# Side-chain replacements in a nanobody modelled against an ester cyclase

The nanobody covered a largely helical face of an ester cyclase from Bacteroidota, where aliphatic side chains lie among charged ones and short loops border the site. All structures and binding outcomes described here were predicted by computation, and none was measured.

Target sequence: MDIASLNKTVVKRFNSAFMEKADLKVLPEIVADDFINHTAAKMVSSDVAGLIRFIEILHGGFSEIKVDIHEMIAEGDLVATRKTIHAVHTGMIFGHAPTGKAVTFSVMDFVKLRGGKYIAHWGQNNVMEVIGQL

Starting nanobody: QVQLQESGGGLVQPGGSLRLSCAASGDISSILSMGWYRQSPGKQRELVATIISGGGTDHVYSVKGRFTISRENAKNAWYLQMNSLKPEDTGVYYCHAFLEDKSTSWGQGTQVTVSS

Backbone model:
């Protein structure tokens, strides 16, 4: 299995274990200690602790989280993903009491990997816009 | 459900140290991670340090190198060691638990004031 295929497998695992299930124990296995999210939201830090805070916020406000990966392209040490995240608004988030509404977040991101672990992330998404319309 | 109680806050001079404690009770086995957050006046709560436990290994993530989270299993307690304190570290410090059912618990907070 070439490096591009191995890196795609890590990104799939990040989305299925971390994003969908909030399995925090996966982080030491697939995210490097020196990881930097270059596009981190203002409310979280840019490091691994910021990832942990983000997932706590996401899973605190939303349930039935599923990630649908539409495209995944790898070249060298980079993986680019276009995905949607589907969820149901079942908890308090940023002052919004649960509405029970189904939501969809659109995400495009790049990750850089070293030795099968995330070291950098850049992304664009509409998460805050969708939350603001609850 | 998990209940959290912080202690150890107070007034300290710049350069000093404090050790905050978080005592947990209730369904301790449901805790996936413990974290310390702080809130400065007029600002949002920010994560300071977190510890993930499981599989017999603890993984510690600190946002600030002067601060270290640790845990004492025998007492169901977690600690934040804060060294080389600066006036910008002033704020209310909260213990926070993330649970298996994806809910969270917060303590009441403890005030830390760093001033000369």
């Amino acid at each position: 299995m070439d490096i591009a295929s191995l890196n795609k497998t890590v990104v799939k695992r990040f989305n299925s274990a971390f994003m969908e299930k909030a399995d925090l124990k996966v982080l030491p296995e697939i995210v490097a200690d020196d990881f930097i999210n270059h596009t981190a939201a203002k409310m979280v830090s840019s490091d691994v602790a910021g990832l942990i805070r983000f997932i706590e916020i996401l899973h605190g406000g939303f349930s039935e989280i599923k990630v649908d990966i539409h495209e995944m392209i790898a070249e060298g040490d980079l993986v680019a993903t276009r995905k949607t995240i589907h969820a149901v608004h079942t908890g308090m988030i940023f002052g919004h009491a649960p509405t029970g509404k189904a939501v969809t977040f659109s995400v495009m991101d790049f990750v850089k990997l070293r030795g099968g672990k995330y070291i950098a992330h850049w992304g664009q998404n509409n998460v805050m816009e969708v939350i603001g319309q609850l | 459900q998990v209940q959290l109680q912080e202690s150890g806050g107070g007034l300290v001079q710049p350069g000093g140290s404090l050790r905050l404690s978080c005592a947990a009770s209730g369904d301790i086995s449901s805790i996936l991670s413990m974290g310390w957050y702080r809130q400065s006046p007029g600002k949002q709560r920010e994560l300071v340090a977190t510890i993930i436990s499981g599989g017999g290994t603890d993984h510690v993530y600190s946002v600030k190198g002067r601060f270290t989270i640790s845990r004492e299993n025998a007492k169901n307690a977690w600690y934040l060691q804060m060294n080389s304190l600066k006036p910008e570290d002033t704020g209310v410090y909260y213990c926070h638990a993330f649970l298996e059912d994806k809910s969270t618990s917060w303590g009441q907070g403890t005030q830390v004031t760093v001033s000369s």

Numbering is sequential along each chain and follows no antibody scheme. Each round made replacements in the incumbent, the best nanobody so far, and was judged against it.

Round 1. H96R+K102I changed two CDR3 residues: a histidine that grazed target R53 and E56, and a lysine resting against target A22 and H59. Predicted affinity fell sharply, and the starting design remained the incumbent. No reliable pose emerged, so neither replacement could be singled out.

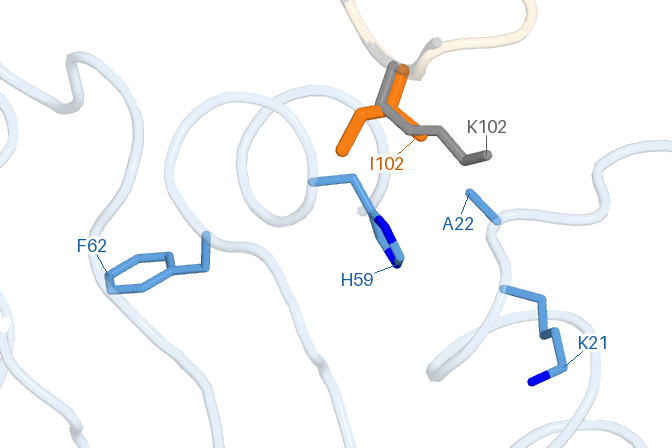
K102I is shown near target K21, A22, H59 and F62, with the old side chain gray, the new one orange and target residues blue. Here and below, any dashes link polar atoms that lie close in one sampled model; the description keeps to bonds found in a majority of the models.

Round 2. S33L replaced the CDR1 serine that hydrogen-bonded to target E56. The calculation strongly disfavored it and gave no dependable complex. Leucine cannot donate a side-chain hydrogen bond, and it probably put hydrocarbon bulk where the carboxylate needed a polar partner.

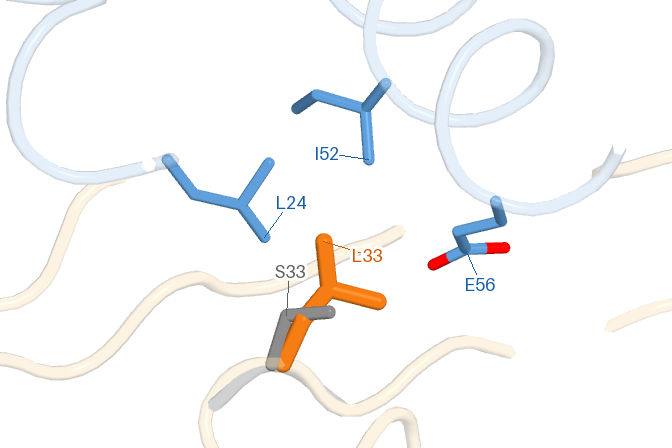
S33L is shown with target L24, I52 and E56.

Round 3. F98R exchanged the CDR3 ring lying against target E56 for an arginine. Predicted binding was much weaker, and the nanobody's placement became uncertain. A salt bridge might seem attractive here, but the possible charge pairing apparently could not substitute for a flat, hydrophobic ring.

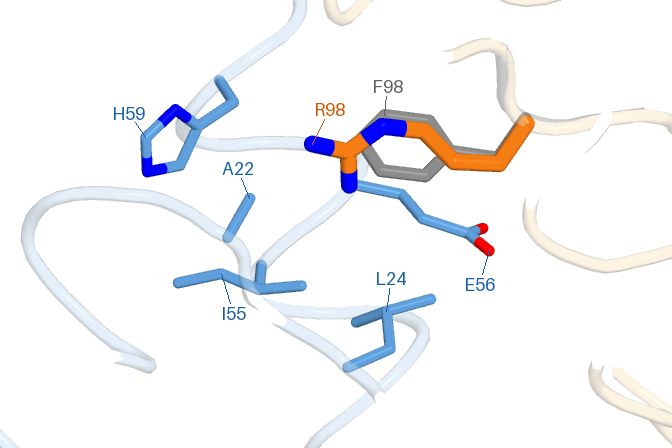
F98R is shown among target A22, L24, E56 and H59.

Round 4. S33A+I52Y+F98V+K102Q altered both contacts with target E56, the CDR2 isoleucine touching target L24 and I52, and the lysine beside target A22 and H59. The modelled interface deteriorated badly, leaving no trustworthy pose. Losing the hydroxyl and the ring together was a plausible cause, though the replacements could not be separated.

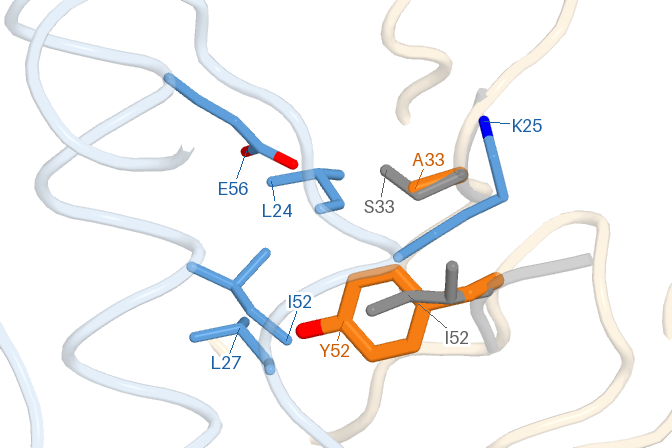
I52Y and S33A are shown with target L24, K25, I52 and E56.

Round 5. I52F+G54N+F98L+K102A revisited the binder residues touching target L24, I52, E56, A22 and H59, and also changed a CDR2 glycine that brushed target K25. This variant was predicted to bind far worse. Without a credible pose, added bulk in CDR2 could not be distinguished from lost packing in CDR3.

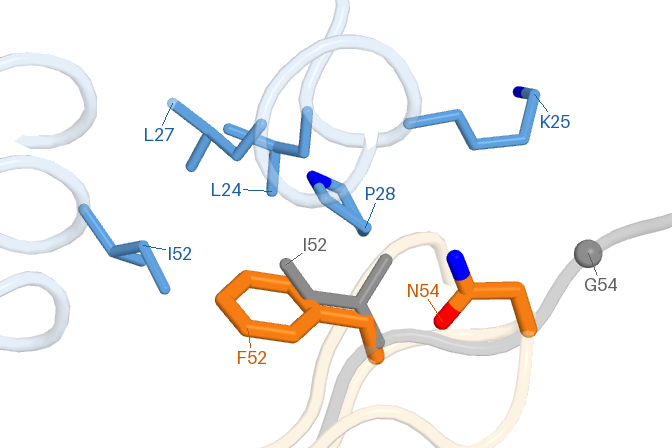
I52F and G54N are shown near target L24, K25, P28 and I52.

Round 6. S33R+T50I+I52P+F98L replaced both partners of target E56, a threonine in marginal contact with target I52, and the isoleucine against target L24 and I52. Predicted affinity dropped steeply, and the complex was poorly defined. Arginine may have been too long for the serine's place, and proline may have distorted CDR2, but neither was tested alone.

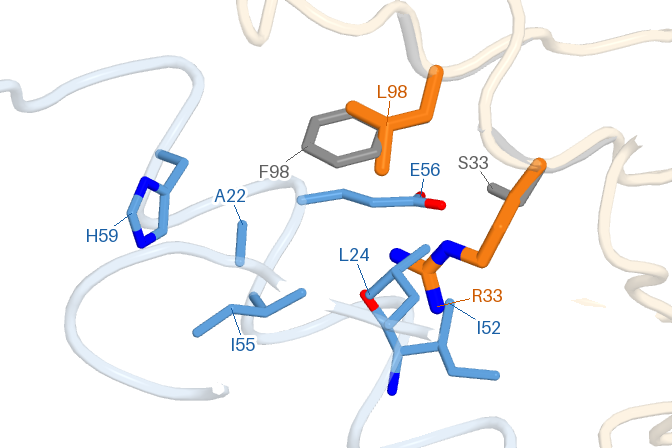
F98L and S33R are shown with target L24, I52, E56 and H59.

Round 7. G54S+F98L added a small side chain at the glycine near target K25 and put leucine in place of the ring on target E56. The pair was heavily disfavored by the calculation, with no convincing pose. Ring loss was a natural suspect, although the glycine's flexibility might also have mattered.

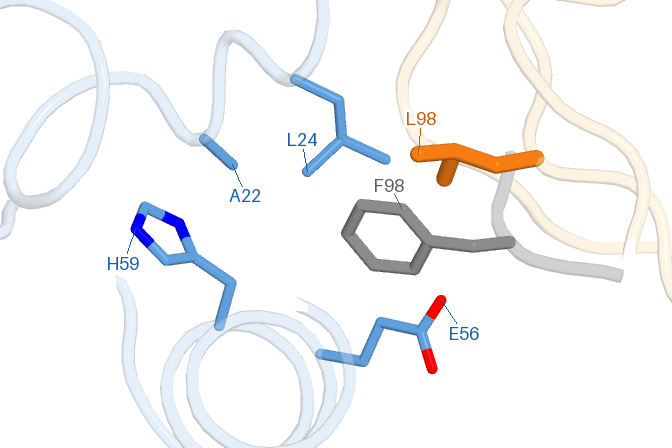
F98L is shown beside target A22, L24, E56 and H59.

Round 8. I52L+F98V swapped the isoleucine on target L24 and I52 for its isomer and shortened the residue on target E56. Predicted binding was far weaker, and no docking arrangement was reliable. Both positions stayed hydrophobic, suggesting that shape mattered at one or both.

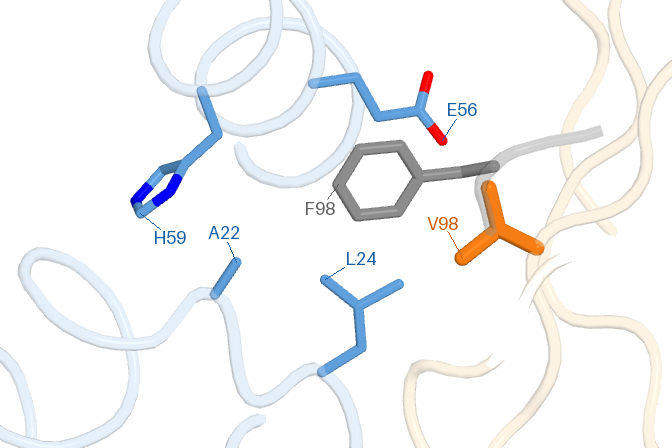
F98V is shown beside target A22, L24, E56 and H59.

Round 9. S33T+I52V+H96F+F98Y made fairly conservative changes to the serine and phenylalanine at target E56, the isoleucine at target L24 and I52, and the histidine skirting target R53 and E56. The modelled interface deteriorated greatly, and the starting design stayed the incumbent. With the pose uncertain, no contacts explained the result.

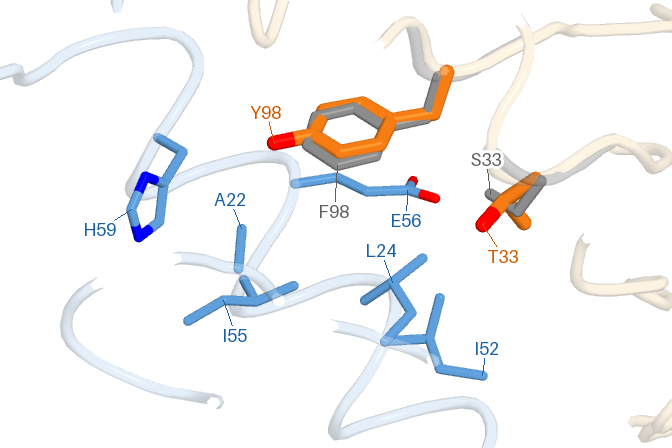
F98Y and S33T are shown with target L24, I52, E56 and H59.

Round 10. D58Y replaced a CDR2 aspartate that had no consistent contact with the target. Predicted affinity rose greatly, and this variant became the incumbent. The tyrosine lay against target V48, A49 and I52, a nonpolar patch that probably suited a ring much better than a carboxylate. Nearby, binder T50 settled against target I52, while binder Y61 left target V48 and I52 and made a backbone hydrogen bond to target D47. Binder H59 lost contact with target P28.

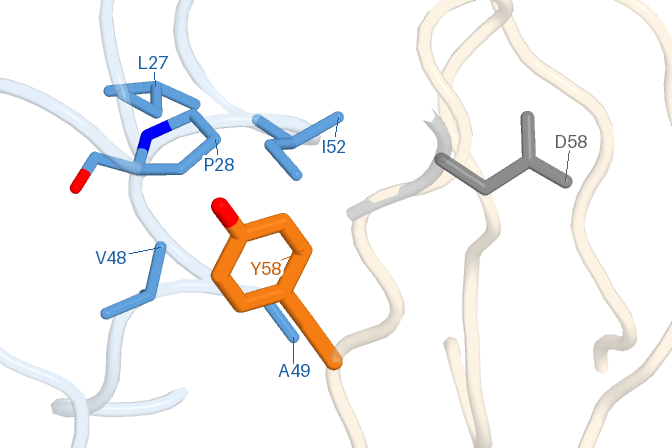
D58Y is shown with target L27, P28, V48, A49 and I52.

Round 11. L32K+S33T+G55V+K102H changed a leucine grazing target L24, the serine bonded to target E56, a glycine without steady contacts, and the lysine now resting only on target H59. The combination was favored by the calculation and carried forward. Binder K32 hydrogen-bonded to the backbone of target A22, and binder T33 preserved the bond to target E56. Binder V55 covered target K25 and P28, binder H102 both touched and hydrogen-bonded to target H59, and binder I52 regained contact with target I52. These additions plausibly explained the gain, but none could be credited individually.

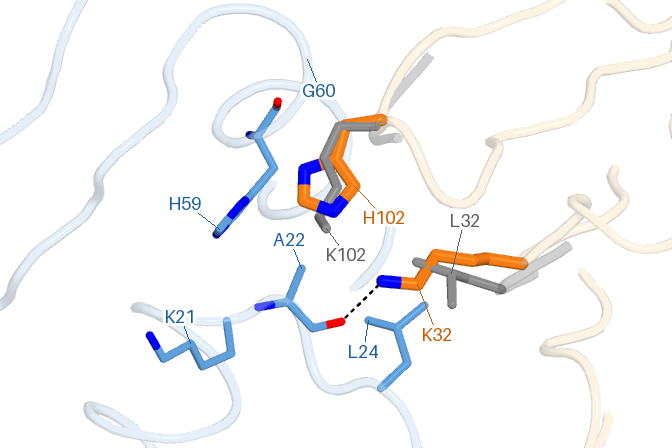
K102H and L32K are shown with target K21, A22, L24, H59 and G60.

Round 12. F98L, now on its own, replaced the ring lying on target E56. The variant was predicted to bind much worse and had no dependable pose. Leucine kept the hydrophobic character, so the ring's broad, flat shape was probably what counted. This replacement may also have contributed to the losses in rounds 5 to 7.

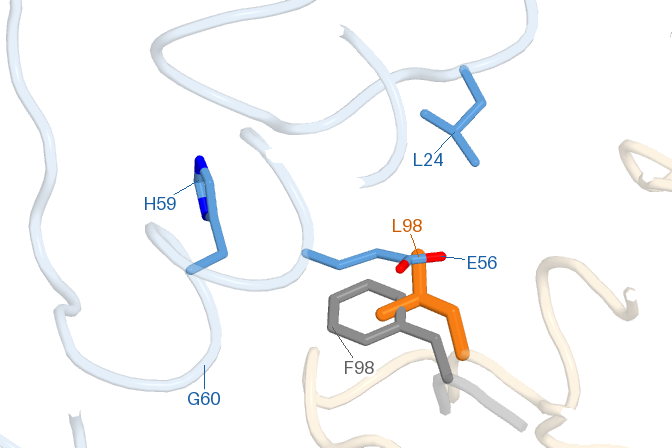
F98L is shown with target L24, E56, H59 and G60.

Round 13. H102N replaced the histidine that leaned on and hydrogen-bonded to target H59. Predicted binding was weaker, so the incumbent stayed. Asparagine kept the packing but not the bond, and the link from binder K32 to target A22 also disappeared. The shorter amide probably could not reproduce the imidazole's geometry.

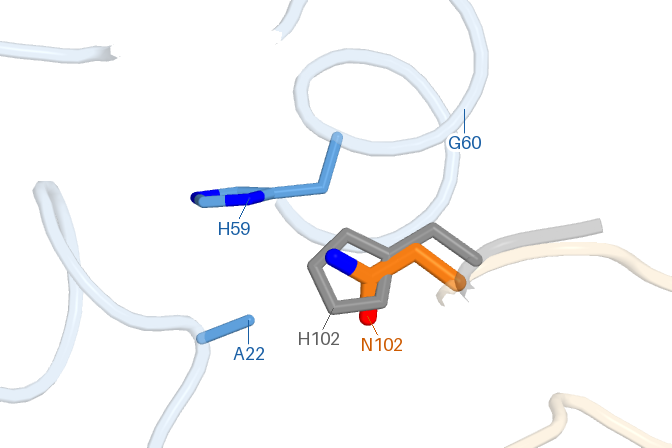
H102N is shown with target A22, H59 and G60.

Round 14. I52W+H102Q enlarged the residue touching target L24 and I52 and replaced the histidine paired with target H59. Predicted affinity fell a long way. In a shifted pose, the tryptophan touched target A22, L24, I55 and E56, while the glutamine moved to target I57, I93 and F94 and bonded to the backbone of target M92 and F94. Binder Y58 picked up target L27 and P28, but the bonds from binder K32 and Y61 vanished, as did binder V55's contact with target P28. Tryptophan's bulk may have displaced the nanobody, though its effect was not isolated.

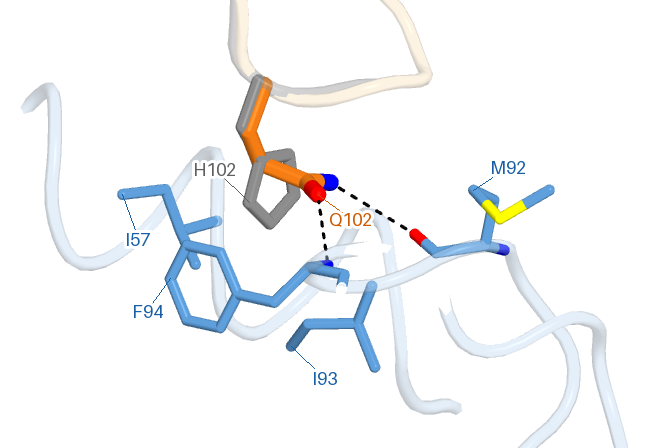
H102Q is shown with target I57, M92, I93 and F94.

Round 15. K32Y+T33S+G54N+V55L changed the residues bonded to target A22 and E56, the glycine near target K25, and the valine on target K25 and P28. The calculation strongly disfavored the set and yielded no reliable pose. Serine had already bonded to target E56 in earlier designs, which made the other replacements likelier causes.

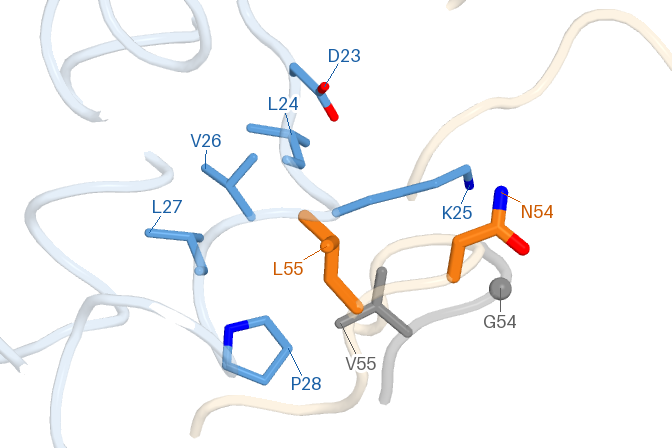
V55L and G54N are shown along target L24, K25, V26 and P28.

Round 16. I52P+S53I+G54D+F98S rewrote the CDR2 stretch that touched target L24, I52 and K25, including binder S53 with its backbone hydrogen bond to target K25, and removed the ring on target E56. The modelled interface deteriorated severely. The nanobody shifted, none of the new residues held a steady contact, and binder H102 lost its bond to target H59. Reshaping CDR2 while removing the ring probably undermined both loops' footing.

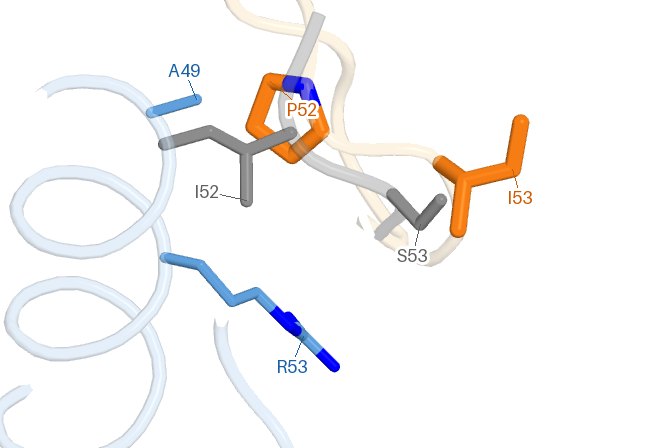
I52P and S53I are shown with target A49 and R53.

Round 17. V55L lengthened the side chain resting on target K25 and P28. It was predicted to bind worse and was dropped. Leucine still reached target P28 but lost target K25, suggesting that valine, branched closer to the backbone, fitted between them better.

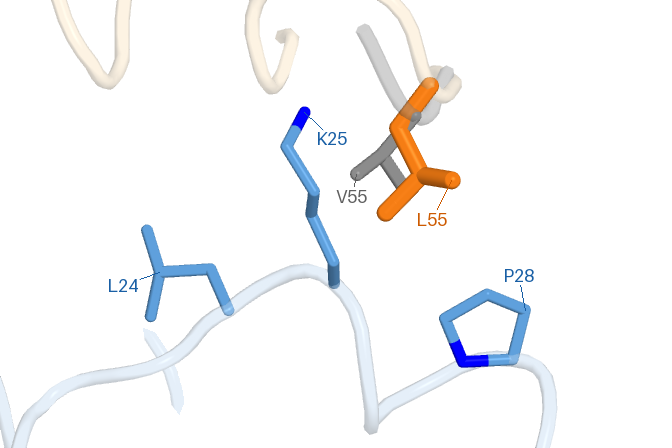
V55L is shown with target L24, K25 and P28.

Round 18. I52V+T57A trimmed the isoleucine touching target L24 and I52 and a threonine with no regular target contact. Predicted binding was stronger, and both replacements were kept. The valine retained only target L24, and the alanine made no steady contact, so the contacts did not explain the gain.

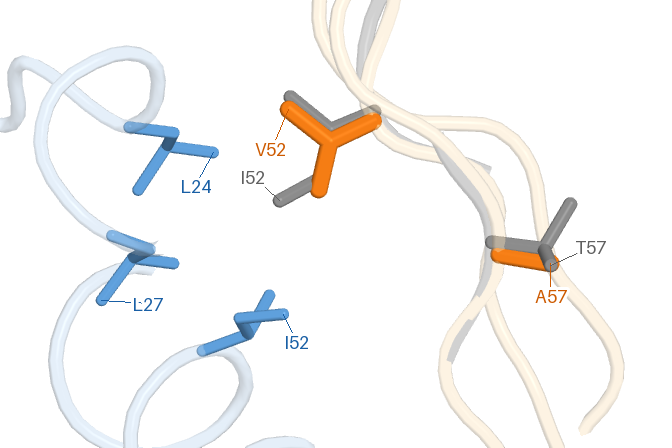
I52V and T57A are shown with target L24, L27 and I52.

The best design came from round 18 and carried L32K+S33T+I52V+G55V+T57A+D58Y+K102H. It was predicted to bind far better than the start, with a confidently modelled interface.

Final nanobody: QVQLQESGGGLVQPGGSLRLSCAASGDISSIKTMGWYRQSPGKQRELVATIVSGVGAYHVYSVKGRFTISRENAKNAWYLQMNSLKPEDTGVYYCHAFLEDHSTSWGQGTQVTVSS

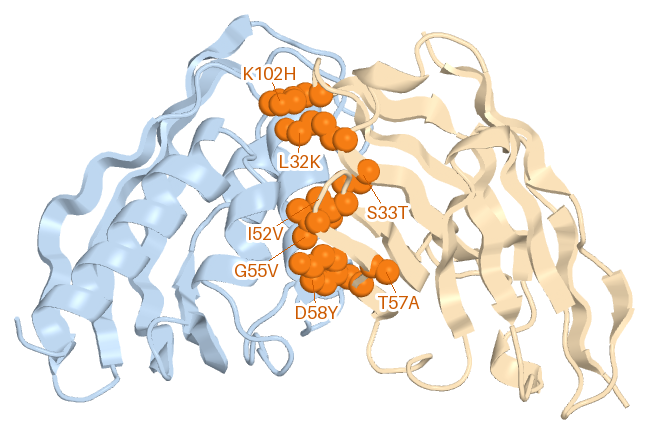
The final complex is shown with the target pale blue, the nanobody pale orange and side chains differing from the start as orange spheres.

For this target, the predictions favor tyrosine at binder position 58, over target V48, A49 and I52; this was the only gain traced to a single replacement. At target E56 they favor a small hydroxyl donor at binder position 33 and phenylalanine at 98. Histidine at binder 102 suits target H59, and lysine at 32 can reach the backbone of target A22, although lysine's contribution was never isolated. Compact valines at binder 52 and 55 suit target L24 and the K25/P28 surface, respectively. The unchanged framework completes the modelled interface, with binder Y37 on target R53, L47 on target A49, V60 on target S45, and Y61 bonded to target F35 and D47.

The predictions argue against leucine at binder 33, 55 or 98, arginine at 98 and asparagine at 102. Aromatics or proline at binder 52, and any replacement of binder G54, also fared poorly, but were tried only alongside other changes.